Biochemist: The target is a bacterial YchJ-like middle NTF2-like domain-containing protein: MKSFANKPCPCGSNRKYKKCCMLLHKGKSANSALELMKSRYSAYATKNYRYILKTEHPSKQICEDEIKAFCEYRFKKLEILDCVQNDQEAFVEFKAYIDDFILHERSRFVKEDGVWYYIDGIIFD

The starting nanobody is: EVQLVESGGGLVQPGGSLTLSCAASGSISSFFSMAWYRQAPGKKRELVAGIILRGRTYYMDSVKGRFTISRDNAKNSVYLQMNSLRAEDTAVYYCAASKGSFSPPDYWGQGTLVTVSS

Structural biologist: All structures and binding effects here are predictions, so experiments might show something different.

Biochemist: Numbering sequentially along each chain, what do the binder swaps S30V and Y58H do together?

Structural biologist: Predicted binding is about the same, so the start remains our template. In CDR1, either residue at 30 only grazes target I123. In CDR2, histidine keeps the tyrosine's contacts with target A69 and F70 but loses its hydrogen bond to E66.

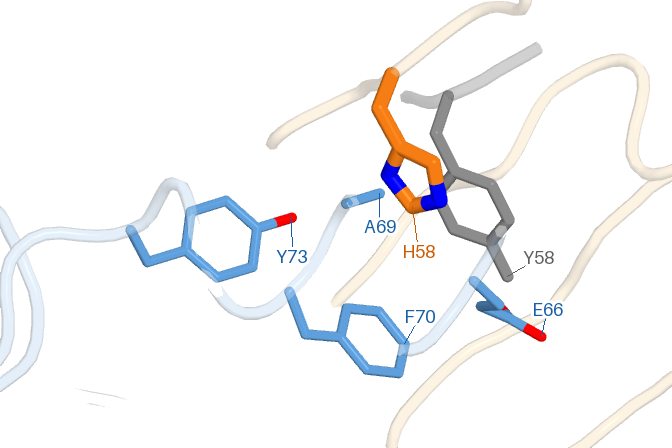
Y58H is shown near target E66, A69, F70 and Y73, with the old side chain gray, the new one orange and target residues blue. Here and below, any dashes link polar atoms that lie close in one sampled model; the text goes by what most predictions agree on, which may be fewer bonds.

Biochemist: What about S30T with F102R?

Structural biologist: Predicted binding is far stronger, and this mutant becomes the template. Binder T30 rests against target D125. In CDR3, F102 lay against target Y44, F70 and F75, whereas arginine just brushes K60 and D120. The binder shifts, and its S29 and S33 gain hydrogen bonds to target D125 and E66, respectively. The new placement may explain the gain, but neither swap can take sole credit.

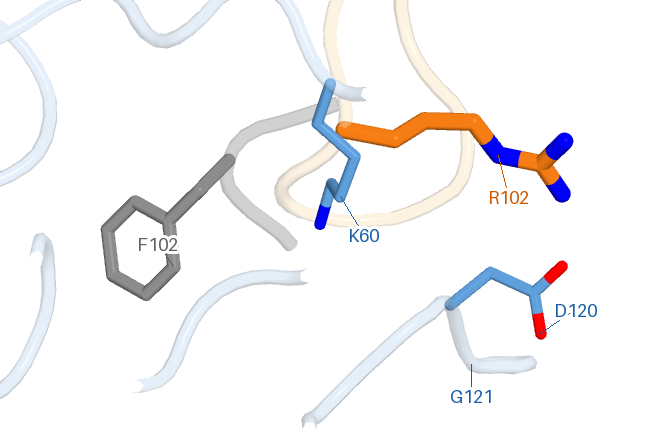
F102R is shown near target K60, D120 and G121, with the old binder laid onto the new pose.

Biochemist: And Y58H alone, on this template?

Structural biologist: It weakens predicted binding, so tyrosine stays. Histidine still meets target D65, E66 and A69, but loses contact with C63 and the hydrogen bond to E66. Tyrosine's longer reach probably suits this helix, at least in the shifted pose.

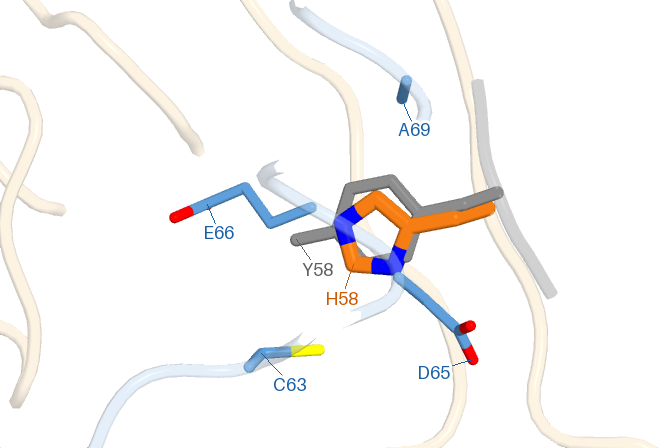
Y58H is shown beside target C63, D65, E66 and A69.

Biochemist: How does T30I fare?

Structural biologist: Predicted binding is essentially unchanged, and T30 stays. Isoleucine trades threonine's close contact with target D125 for glancing ones with I123 and D125, so a more hydrophobic side chain seems to add little.

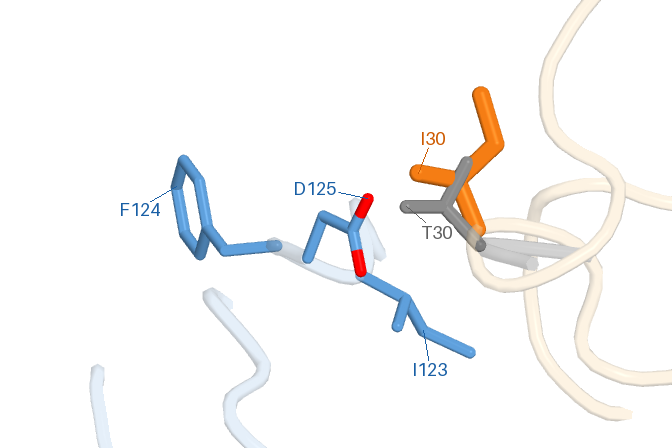
T30I is shown near target I123, F124 and D125.

Biochemist: What happens with P104G in CDR3?

Structural biologist: This mutant has much stronger predicted binding and becomes the template. Proline had no lasting target contact in the previous template, while glycine's backbone hydrogen-bonds to target K60 and E66. Binder S101 also gains hydrogen bonds to target E105, and binder T30 reaches target F124. Glycine has the backbone NH that proline lacks and bends more freely, which probably lets the loop settle against the target.

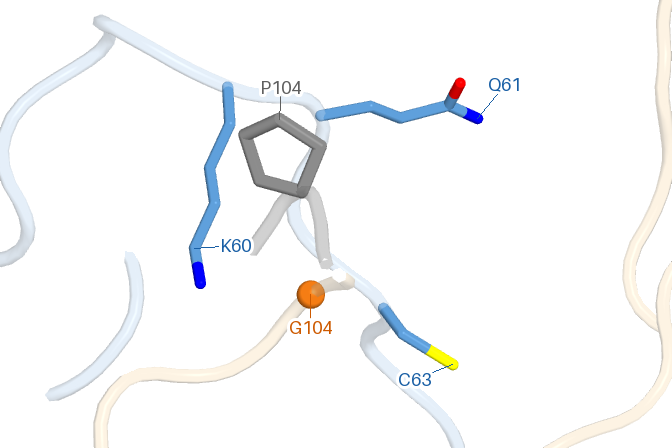
P104G is shown near target K60, Q61 and C63, with the old binder laid onto the new pose.

Biochemist: And K99F, in the same loop?

Structural biologist: Predicted binding is far weaker, so K99 stays. Both side chains only skim target G121 and I123, so their own contacts don't explain it. However, the backbones of binder S101 and R102 lose hydrogen bonds to target E105 and Y118, suggesting a disturbed loop.

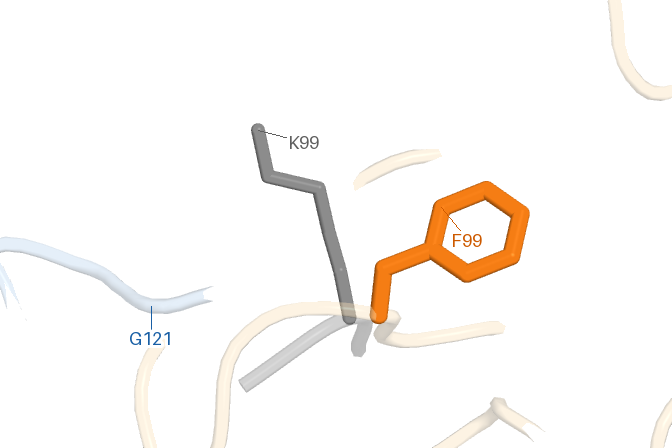
K99F is shown beside target G121.

Biochemist: What if K99H is paired with G100Y?

Structural biologist: The pair makes predicted binding much weaker and is dropped. H99 has no persistent target contact. Y100 lies against target D120, G121 and I122, where glycine made only light contact around G121. Binder R102 finds new partners, including a salt bridge to target E56, but binder S101 loses its backbone bond to target E105. Either swap could be rearranging the loop.

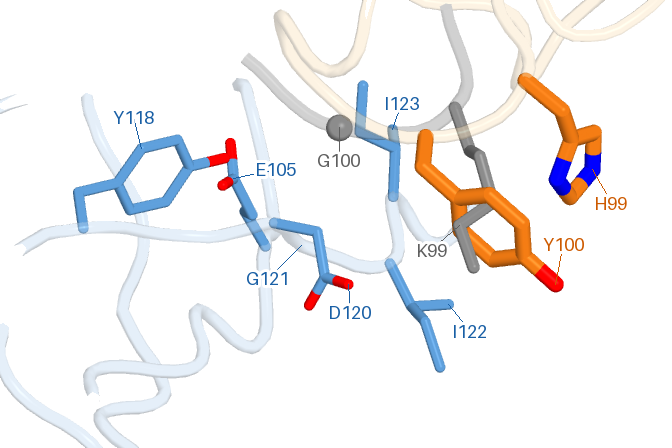
G100Y and K99H are shown near target E105, Y118 and D120 through I123.

Biochemist: Back in CDR1, what does F31W do?

Structural biologist: It leaves predicted binding about level, and the template stands. Phenylalanine hardly reaches target I123, and tryptophan finds no stable partner. Some contacts change elsewhere, but this side chain appears peripheral.

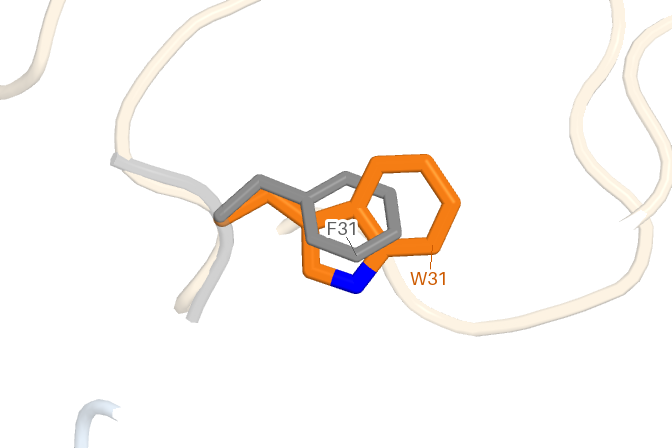
F31W is shown with no target residue close enough to draw.

Biochemist: How about G104T?

Structural biologist: Predicted binding is weaker, so glycine stays. Threonine touches target K60 and hydrogen-bonds to the backbone of Q61, but gives up glycine's backbone bonds to K60 and E66. Like proline, a branched residue may restrict the shape this loop needs.

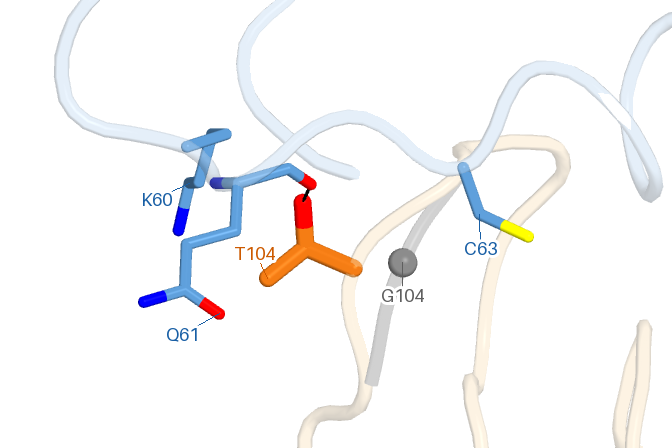
G104T is shown near target K60, Q61 and C63.

Biochemist: And S29T?

Structural biologist: There is no real change in predicted binding, and S29 stays. Both residues carry a hydroxyl and hydrogen-bond to target D125, so the extra methyl group seems to be tolerated in CDR1.

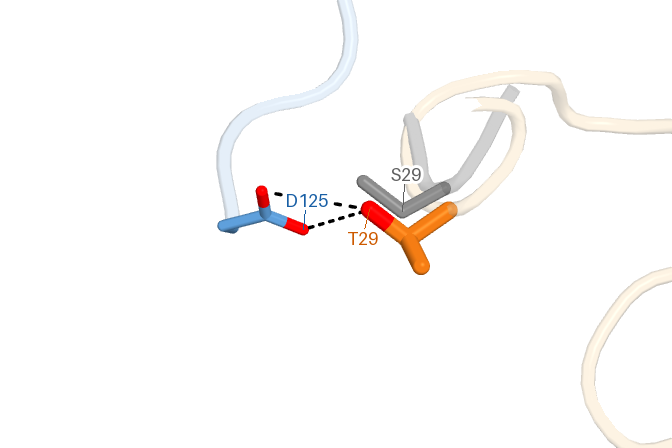
S29T is shown beside target D125.

Biochemist: What comes of R102K?

Structural biologist: Binding is predicted to be weaker, so arginine stays. In the template it nestles among target E56, H57, K60, Y118 and I119, hydrogen-bonding to S59 and the backbones of H57 and I119 despite K60's like charge. Lysine contacts target K60, Y118 and D120 but loses those bonds. Since the charge is preserved, arginine's broad, hydrogen-donating guanidinium group is probably what matters.

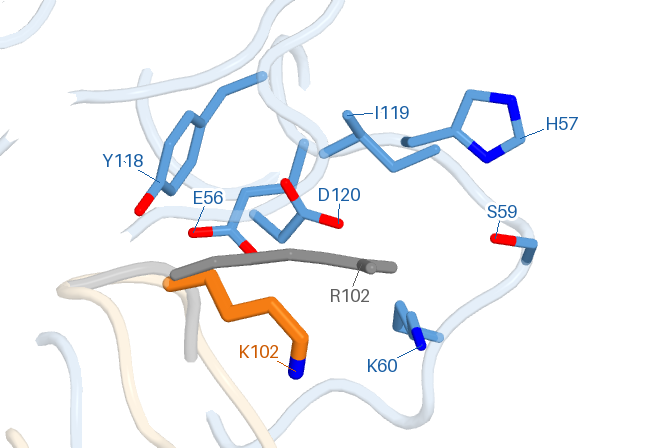
R102K is shown among target E56, H57, S59, K60, Y118, I119 and D120.

Biochemist: What about F32Y together with G104P?

Structural biologist: Predicted binding is far weaker, and neither is kept. In CDR1, F32 sits against target E66, F70 and I123; tyrosine hydrogen-bonds to E66 and keeps I123 but loses F70. Proline forfeits the backbone bonds to target K60 and E66. Given the earlier comparison at 104, proline could account for the drop, leaving tyrosine's own effect unknown.

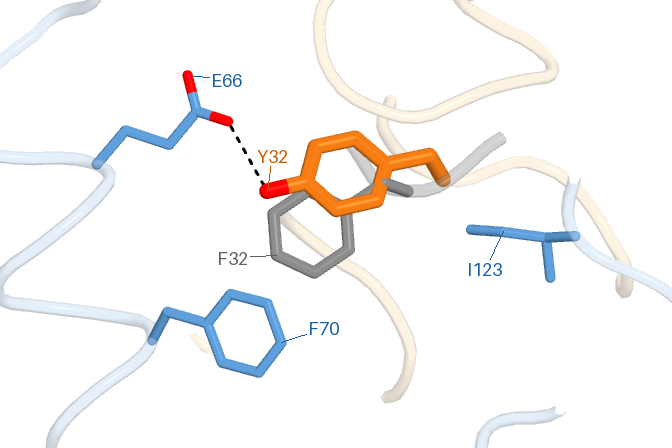
F32Y is shown near target E66, F70 and I123.

Biochemist: And G100Y with G104T?

Structural biologist: This mutant is predicted to bind much more weakly, so both glycines stay. Y100 gains contact with target G121 and I122, while T104 merely brushes target Q61 and lacks glycine's backbone bonds. The drop exceeds that of G104T alone, suggesting that bulk at 100 adds a penalty.

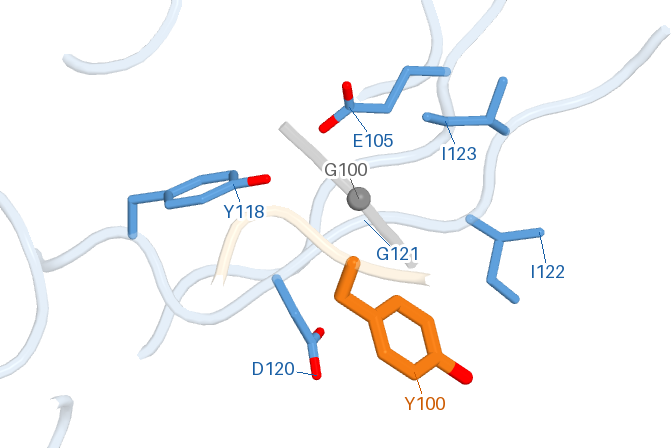
G100Y is shown near target E105, Y118 and D120 through I123.

Biochemist: In CDR2, what does I52S do?

Structural biologist: It greatly weakens predicted binding, so I52 stays. Isoleucine fits against target E66, A69, F70 and Y73, with a backbone hydrogen bond to Y73. Serine offers only a hydrogen bond to Y73 and is probably too small and polar to cover this largely hydrophobic patch.

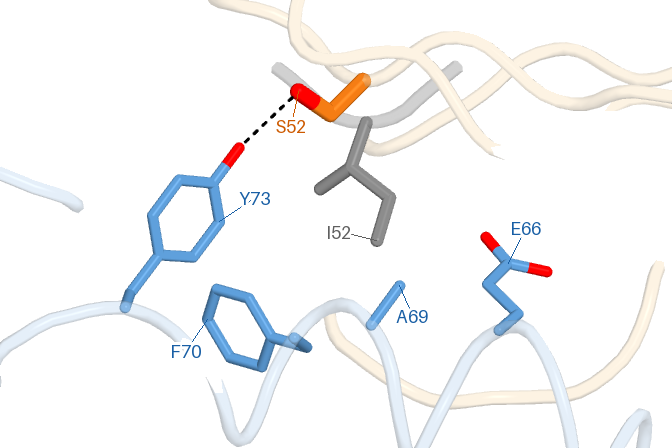
I52S is shown beside target E66, A69, F70 and Y73.

Biochemist: How do T30N and G100K fare together?

Structural biologist: Predicted binding comes out weaker, and the template is unchanged. Asparagine keeps target D125 but loses threonine's contacts with I123 and F124. Lysine adds a salt bridge to target D120, yet binder S33 loses its hydrogen bond to target E66, and binder S101 its backbone bond to target E105. The charge pair apparently cannot offset the losses, though the swaps' effects can't be separated.

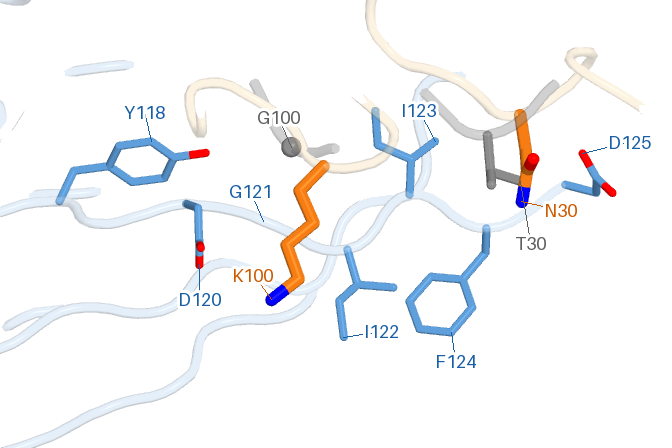
G100K and T30N are shown near target Y118 and D120 through D125.

Biochemist: Which design is best overall?

Structural biologist: The one carrying S30T, F102R and P104G, with far stronger predicted binding than the start and a confidently modelled interface: EVQLVESGGGLVQPGGSLTLSCAASGSISTFFSMAWYRQAPGKKRELVAGIILRGRTYYMDSVKGRFTISRDNAKNSVYLQMNSLRAEDTAVYYCAASKGSRSGPDYWGQGTLVTVSS

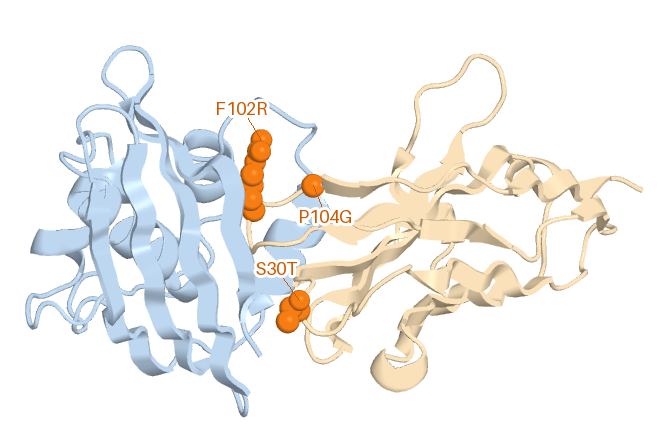
The whole final complex is shown with the target pale blue, the binder pale orange and side chains that differ from the start as orange spheres.

Biochemist: So what does this target want from a binder?

Structural biologist: In CDR3, the predictions favor arginine at 102, bonding to target H57, S59 and I119, and glycine at 104, whose backbone meets target K60 and E66. They also favor a loop shape that holds binder S101 against target E105. In CDR2, they favor hydrophobic isoleucine at 52 and tyrosine at 58 against the target helix around E66 and A69. In CDR1, F32 contacts target F70 and I123, while binder positions 29 to 31 tolerate some variation.

The predictions argue against proline or threonine at 104, lysine at 102, histidine at 58, a small polar residue at 52 and phenylalanine at 99. Large residues at 100 also look unfavorable, although they appear only alongside other swaps.